# Fitting an antibody to NudC, substitution by substitution

The starting design is an antibody Fv set against the Nudix hydrolase domain of Escherichia coli NudC, the NAD-capped RNA hydrolase. Every complex described here is a computed model, and every outcome a prediction rather than a measurement.

Target: PQIAPCIIVAIRRDDSILLAQHTRHRNGVHTVLAGFVEVGETLEQAVAREVMEESGIKVKNLRYVTSQPWPFPQSLMTAFMAEYDSGDIVIDPKELLEANWYRYDDLPLLPPPGTVARRLIEDT

Starting design: VH: EVQLVQSGAEVKKPGASVKVSCKASGYTIRRYTIHWVRQAPGQGLEWIGYIFPLKGMITYARKFQGRVTMTADTSTSTVYMELSSLRSEDTAVYYCAREPALMILGFDYWGQGTLVTVSS VL: DVQVTQSPSSLSASVGDRVTITCRSSQSLYYGEGDKGLSWYLHKPGKAPQLLIYEASTRASGVPDRFSGSGSGTDFTLTISSLQPEDFATYYCQQITFNTITFGQGTKVEIK

Predicted starting complex, target first:
């Protein structure tokens, strides 16, 4: 059986976290960034690539947090925390409706509790 | 606007095959799974399987293994479901539905349905 | 195999009523800290099903706030706080196990 490797990453800057509303979340949910590992990439390279492609941001100090299986497609999600390094947010409008730095004391609508996305947002 | 537009109704004899198409528009299909679900007259919804075109991943429900084939043509944004060795109990409305990969556990957009009638 | 049972199979109600539909599965699927692989759909004759609630409690885009979902593990509930004329339909829950999707048998909500 085939299991697709992927990454999910929360990016911190000071007292804020990068959150995005994906075109797939028309209900206003904001979440962290995720994507599949491509042929020839390490997990860390996939994080850097996905973050740059979707948001225009460079990151540093990646730290593995946990993993989570996902059913459709059958995937292994590897979860990371990262720190902002440089760049201004430039979204890919085919993927994102909006992205911004959100303060931890003023967060938008989030994914449900119990998801790895929610865990990353709540993990300090 | 996201749409899934399916091919038209089909009438088939037992033992034949049917191939239903599902054309996506208003989004790029590479990050979505397409699931197929059917509803026979007087019955509930029944899952058939899914295809994820980006990675070429496919899973069929056990009941349909060996009779169903799903394919995708990314150049036309179309997925296909072919069911072979048709029987009268395969008479149903067949739906395609998308699910955002890695993000949402639910089918956010559905095709309009394709009635397949199998009769002798 | 996962069995998913909805109750009731049908009900009659008036506009303005509070309606509760339950969905019970024979097992739950955990994704690390949570297992919310349950969705609710509305289905009217001649139309495609419509996603109402995903991941147990999250309303899909454009779904009015009179619809709410709750529950965890094996027991889940869809509540319509004040039934409207457009809400007369058949409702399905959908449970995800890691290798299958199973729908409940449906609950038909009819006008009294």
């Amino acid at each position: 059986p085939q299991i697709a490797p992927c990454i999910i990453v929360a990016i911190r800057r000071d007292d804020s976290i990068l959150l995005a509303q994906h075109t797939r979340h028309r209900n206003g949910v904001h979440t962290v960034l995720a994507g599949f590992v491509e042929v020839g990439e390490t997990l860390e390279q996939a994080v850097a690539r996905e973050v740059m492609e979707e948001s225009g941001i460079k990151v540093k100090n990646l730290r593995y947090v946990t993993s989570q299986p996902w059913p459709f497609p059958q995937s292994l999600m590897t979860a990371f925390m990262a720190e902002y390094d440089s760049g201004d947010i430039v979204i890919d409008p085919k993927e994102l409706l909006e992205a911004n730095w959100y303060r931890y004391d003023d967060l938008p609508l989030l994914p449900p509790p119990g998801t790895v996305a929610r865990r990353l947002i709540e993990d300090t | 606007e996201v749409q899934l537009v399916q091919s038209g109704a089909e009438v088939k004899k037992p033992g034949a095959s049917v191939k239903v198409s599902c054309k996506a528009s208003g989004y790029t299909i590479r990050r979505y799974t397409i699931h197929w679900v059917r509803q026979a007259p007087g019955q509930g919804l029944e899952w058939i399987g899914y295809i994820f075109p980006l990675k070429g991943m496919i899973t069929y429900a056990r009941k349909f293994q060996g009779r169903v084939t799903m394919t995708a043509d990314t150049s036309t944004s179309t997925v296909y479901m072919e069911l072979s060795s048709l029987r009268s109990e395969d008479t149903a409305v067949y739906y395609c539905a998308r699910e955002p990969a890695l993000m949402i556990l639910g089918f956010d957009y559905w095709g309009q349905g394709t009635l397949v009638t199998v009769s002798s | 195999d996962v069995q998913v049972t909805q109750s009731p199979s049908s009900l009659s109600a008036s506009v303005g009523d509070r309606v509760t539909i339950t969905c019970r599965s024979s097992q739950s699927l955990y994704y690390g800290e949570g297992d919310k692989g349950l969705s609710w759909y509305l289905h009217k004759p001649g139309k495609a099903p419509q996603l109402l609630i995903y991941e147990a409690s999250t309303r899909a885009s454009g779904v009015p706030d009179r619809f709410s979902g709750s529950g965890s593990g094996t027991d889940f509930t869809l509540t319509i706080s004040s039934l409207q004329p457009e809400d007369f339909a058949t409702y399905y829950c959908q449970q995800i196990t890691f290798n299958t999707i199973t729908f409940g048998q449906g609950t038909k909500v009819e006008i009294k």

Numbering is sequential along each chain. Antibody residues are marked VH or VL, and unmarked residues belong to NudC.

Both antibody chains gather around a hydrophobic stretch from Trp70 to Pro73, while CDR-H2 covers Phe36. CDR-H3 and CDR-L2 meet the loop from Arg24 to Asn27, and VH Arg31 faces a cluster of glutamates.

## Trial 1: What does VH Pro100Tyr do?

This CDR-H3 proline rests against Arg24.

Result: The substitution is predicted to be harmless but no help, and is not kept. Tyrosine holds the Arg24 contact and hydrogen bonds to His22 and Glu95. Losses elsewhere, including the bond from VH Lys55 to the Val37 backbone, may cancel the gain.

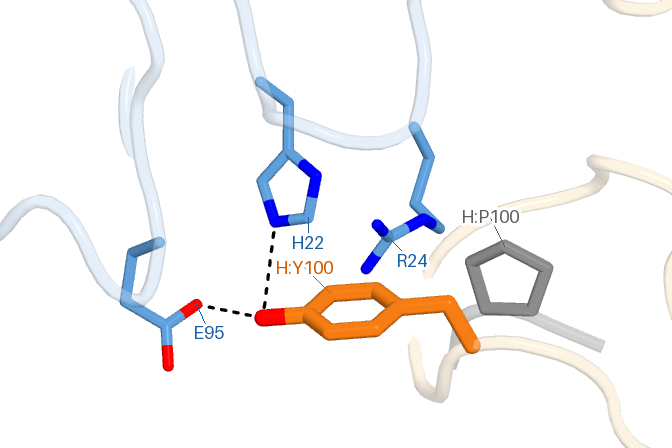
VH Pro100Tyr near His22, Arg24 and Glu95, with the old side chain gray, the new one orange and target residues blue. Each close-up shows one of several predicted models, with close polar atoms joined by dashes; a bond that most other predictions lack is treated as absent in the text.

## Trial 2: How does VL Tyr31Phe fare?

This removes the hydroxyl from a CDR-L1 ring lying on Pro71.

Result: The predicted effect is positive, making this the running best. Phenylalanine stays on Pro71, while VL Asp35 gains a hydrogen bond to Gln68 and contact with Thr115. The loop may settle better without the hydroxyl.

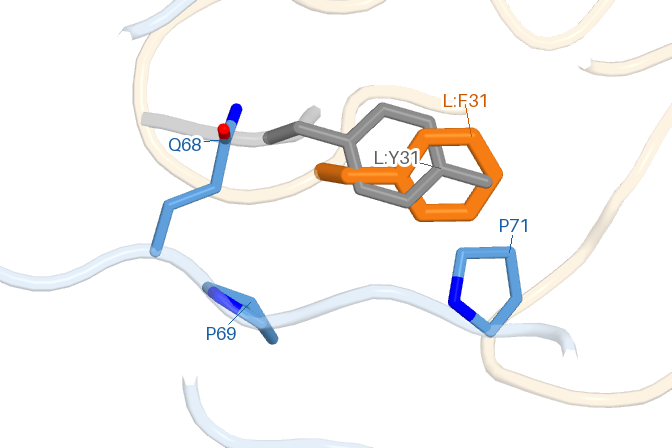
VL Tyr31Phe with Gln68, Pro69 and Pro71.

## Trial 3: What happens with VH Leu102Tyr?

This CDR-H3 leucine sits among Cys6, Phe36 and Trp70.

Result: Tyrosine is predicted to weaken binding, so leucine stays. The ring adds contact with Met77 and a hydrogen bond to the Ala34 backbone. Those gains do not explain the decline, though the larger ring may crowd the pocket.

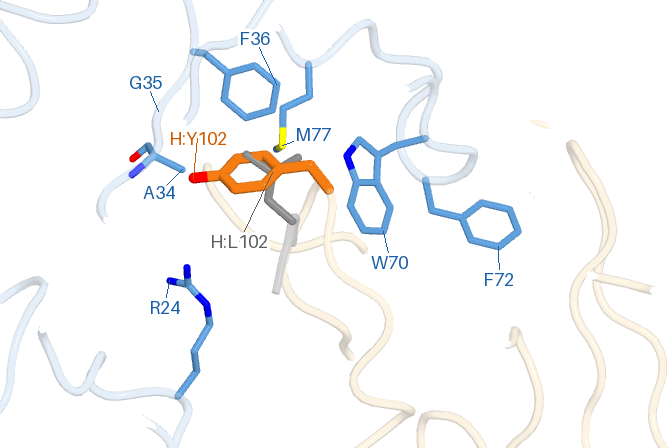
VH Leu102Tyr with Ala34, Phe36, Trp70 and Met77.

## Trial 4: What about VH Met103Phe?

The neighboring methionine touches His22, Arg24 and His25.

Result: The predicted effect is slightly negative, and methionine remains. Phenylalanine moves to the pocket lined by Cys6, Ala34, Phe36, Trp70 and Met77, and VH Pro100 loses Arg24. Rearranging the loop may cost more than burying the ring repays.

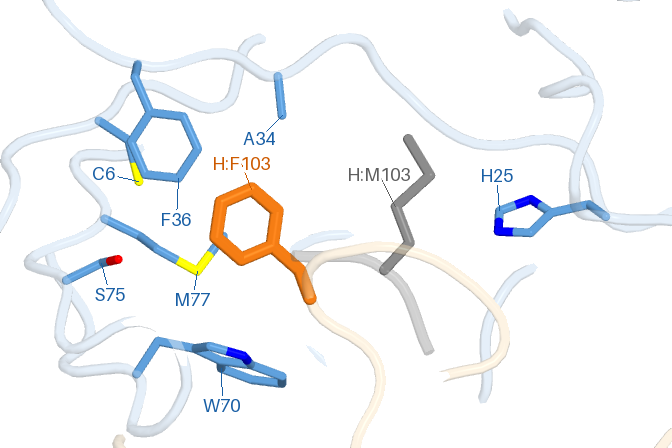
VH Met103Phe with His25, Phe36, Trp70 and Met77.

## Trial 5: What does VH Thr33Leu change?

This CDR-H1 threonine lies against Phe72 and Pro73.

Result: Predicted binding is about the same, and the running best stands. Leucine touches the same residues, but VH His35 and VH Glu99 lose Phe72, suggesting a trade of contacts.

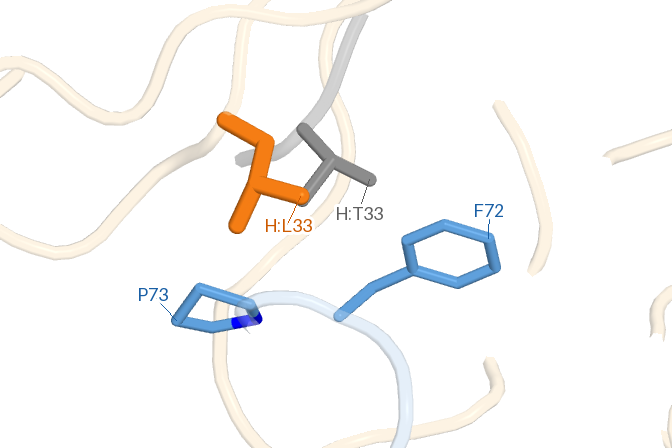
VH Thr33Leu with Phe72 and Pro73.

## Trial 6: How do VH Pro100Tyr, VH Ile104Pro and VL Gly37Leu combine?

The proline touches Arg24 and the isoleucine His25, while the glycine has no lasting target contact.

Result: Together they are predicted to strengthen binding, and all enter the running best. VH Tyr100 stays on Arg24, VH Pro104 meets Trp70, and VL Leu37 covers Trp70 and Pro71. Hydrophobic packing around Trp70 is a plausible cause, but no single substitution can be credited.

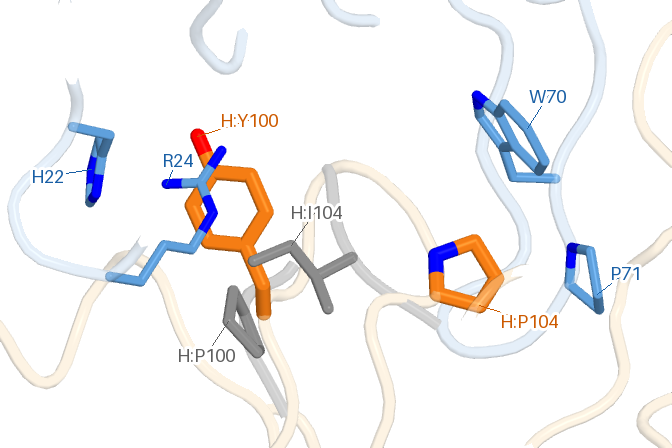
VH Ile104Pro and VH Pro100Tyr with His22, Arg24, Trp70 and Pro71, the old binder overlaid on the new pose.

## Trial 7: What follows from VH Arg31Tyr, VH Tyr100Pro and VL Phe31Tyr?

The CDR-H1 arginine forms salt bridges with Glu50, Glu54 and Glu95 and bonds to the Ala34 backbone. VH Tyr100 touches Arg24, and VL Phe31 meets Gln68, Pro69 and Pro71.

Result: The set is predicted to be harmful and is dropped. The pose shifts: VH Tyr31 hydrogen bonds to Glu95, VH Pro100 only grazes the target, and VL Tyr31 lacks the backbone bond to Gln68. This trial alone cannot apportion the blame.

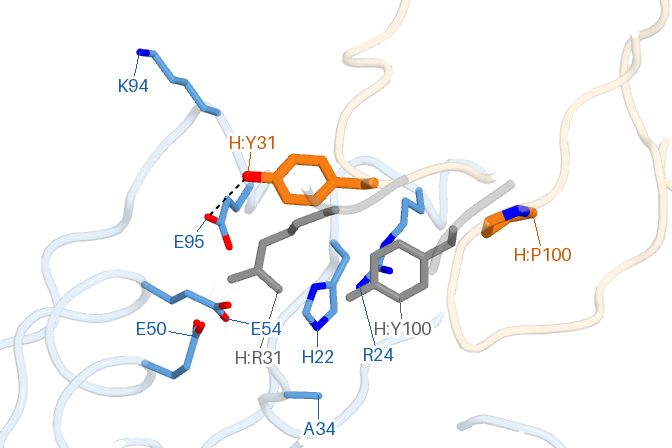
VH Arg31Tyr and VH Tyr100Pro with Arg24, Glu50, Glu54 and Glu95.

## Trial 8: What does VH Arg31Tyr do alone?

The arginine again starts among the glutamates.

Result: The substitution is predicted to be helpful and joins the running best. Tyrosine trades the salt bridges for a hydrogen bond to Glu95. The contacts do not explain the gain, though stripping water from charged groups can offset their attraction. The harm in trial 7 therefore probably involves one or both reversions.

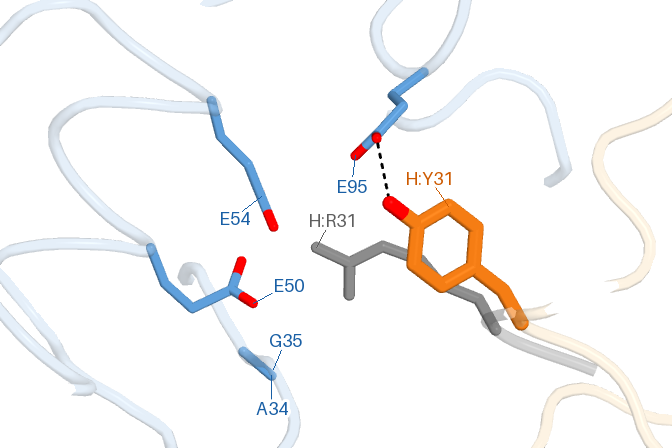
VH Arg31Tyr with Ala34, Glu50, Glu54 and Glu95.

## Trial 9: How does VL Phe98His fare?

In the running best, this CDR-L3 ring only brushes Pro71 and Phe72.

Result: The predicted effect is neutral, and phenylalanine stays. Histidine makes no lasting contact, so there is probably little at stake here.

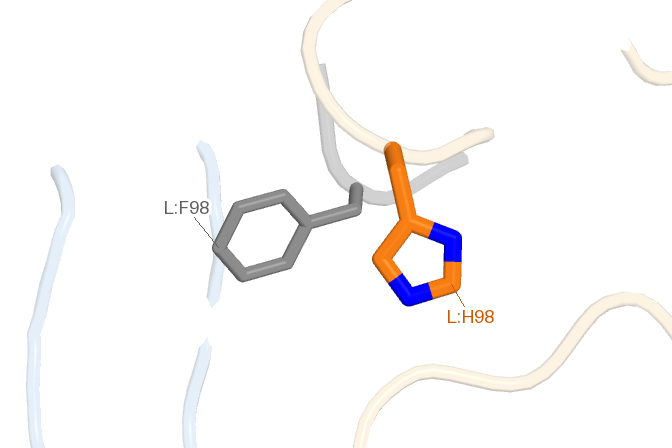
VL Phe98His, with no target residue near enough to draw.

## Trial 10: What about VL Thr100Glu?

This CDR-L3 threonine makes glancing contact with Phe72.

Result: Predicted binding hardly moves, and the substitution is not kept. Glutamate is equally peripheral, which may be why its charge is tolerated.

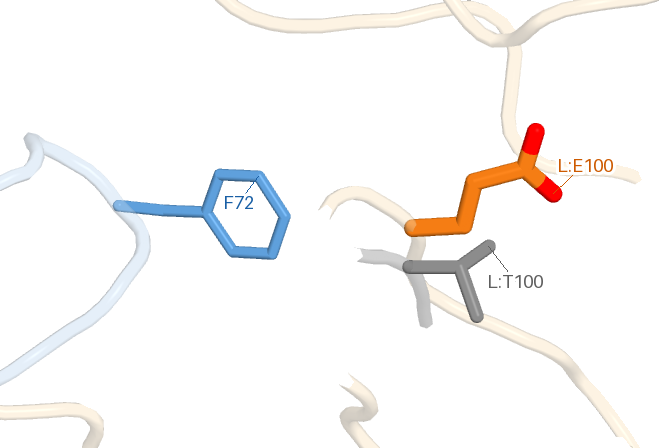
VL Thr100Glu with Phe72.

## Trial 11: How do VH Tyr31Asn, VH Met57Ser and VH Met103Trp combine?

The tyrosine bonds to Glu95, VH Met57 in CDR-H2 spans Gln2, Ala4, Pro73 and Gln74, and VH Met103 now rests on Trp70.

Result: They are predicted to weaken binding greatly and are discarded. Asparagine and serine scarcely reach the target, while tryptophan lodges among Ile8, Ala34, Trp70 and Met77. Lost contacts and added bulk could both contribute.

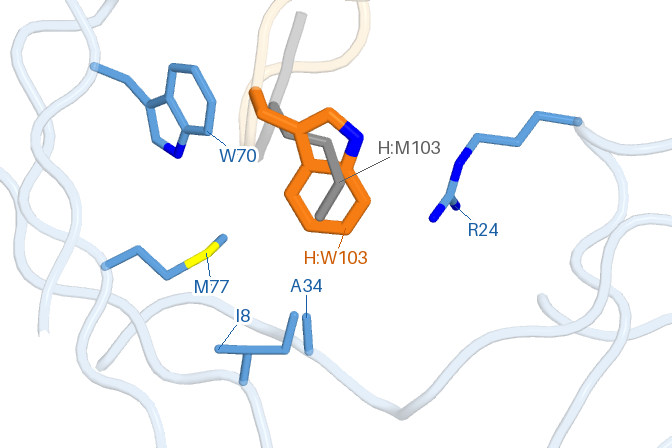
VH Met103Trp with Ile8, Ala34, Trp70 and Met77.

## Trial 12: What follows from VL Lys36Trp, VL Glu55Gly and VL Asn99Ile?

The lysine skims Pro113, the glutamate lies on Pro112, and the asparagine grazes Phe72.

Result: The predicted effect is strongly negative, and none is kept. Tryptophan gains Trp70, Gly114 and Thr115, but glycine nearly loses Pro112 and isoleucine remains marginal. Hydrogen bonds from CDR-H3 to Arg24 and Trp70 disappear, suggesting that the disturbance spreads to VH.

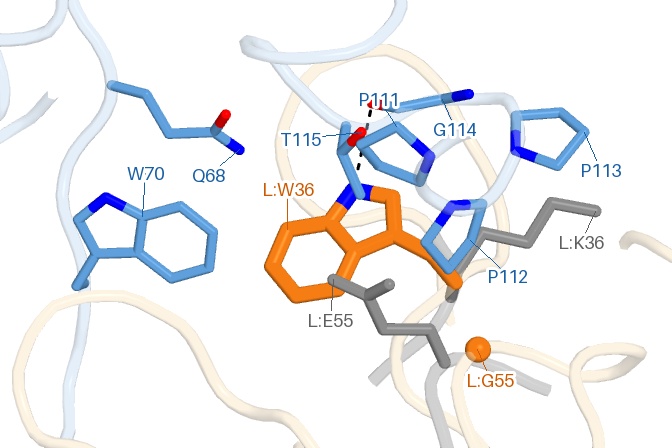
VL Lys36Trp and VL Glu55Gly with Trp70 and Pro111 through Thr115.

## Trial 13: What do VH Ile29Phe, VH Tyr31Arg and VL Leu38Phe do?

Only the tyrosine contacts the target consistently, through Glu95.

Result: The combination is predicted to be harmful, so the running best stands. Arginine regains its salt bridges, neither phenylalanine engages NudC, and VL Glu33 loses its salt bridge to Arg119. The outcome agrees with trial 8, although the new rings may also distort their loops.

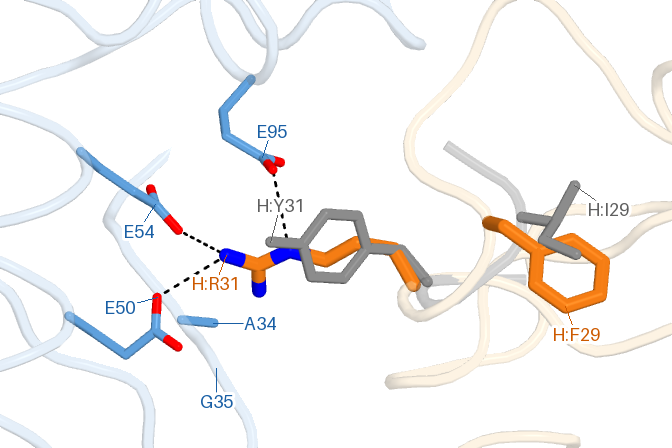
VH Tyr31Arg and VH Ile29Phe with Glu50, Glu54 and Glu95.

## Trial 14: What happens with VL Ser61Asp?

This CDR-L2 serine hydrogen bonds to the backbone of Arg26 and Asn27.

Result: Aspartate is predicted to weaken binding, and serine stays. The backbone bonds survive and His25 is added, but VL Tyr54 loses its bond to Asn27 and VH Tyr100 its bond to Arg24. The larger, charged side chain may unsettle this target loop.

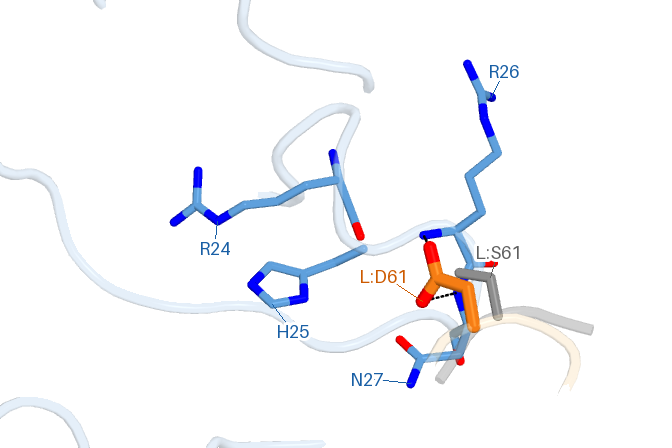
VL Ser61Asp with Arg24 through Asn27.

## What does NudC want from a binder?

The overall best design comes from trial 8: VH: EVQLVQSGAEVKKPGASVKVSCKASGYTIRYYTIHWVRQAPGQGLEWIGYIFPLKGMITYARKFQGRVTMTADTSTSTVYMELSSLRSEDTAVYYCAREYALMPLGFDYWGQGTLVTVSS VL: DVQVTQSPSSLSASVGDRVTITCRSSQSLYFGEGDKLLSWYLHKPGKAPQLLIYEASTRASGVPDRFSGSGSGTDFTLTISSLQPEDFATYYCQQITFNTITFGQGTKVEIK

It carries VH Arg31Tyr, VH Pro100Tyr, VH Ile104Pro, VL Tyr31Phe and VL Gly37Leu. It is predicted to bind far better than the start, with a confidently modeled interface.

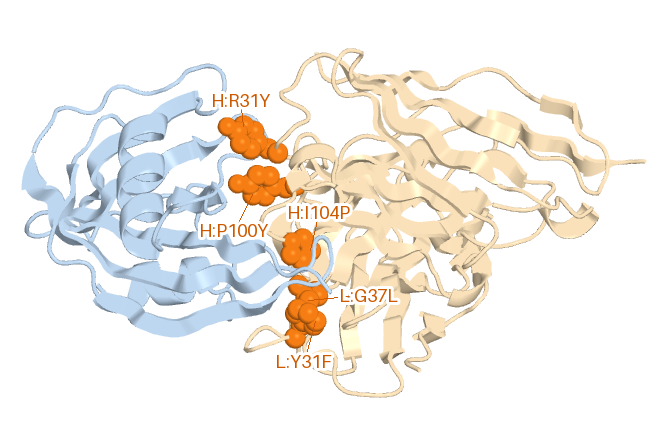
The final complex, with NudC pale blue, the antibody pale orange and the changed side chains as orange spheres.

The predictions favor hydrophobic cover from Trp70 to Pro73. VH Met103, VH Pro104, VL Phe31 and VL Leu37 surround Trp70, while VH Tyr50, VH Phe52 and the long VH Met57 lie on Pro73. VH Leu102 fills the adjacent pocket by Phe36.

Around that core, they favor neutral hydrogen bonding side chains: VH Tyr31 for Glu95, VH Tyr100 for Arg24, and VL Tyr54 and VL Ser61 for the Asn27 loop. A salt bridge from VL Glu33 to Arg119 persists, and the peripheral VL positions 98 and 100 tolerate the polar residues tried.

They disfavor the aromatic replacements tried at VH 102 and, less clearly, VH 103, along with arginine at VH 31 and aspartate at VL 61. On this surface, extra contacts or opposite charges alone do not ensure stronger predicted binding.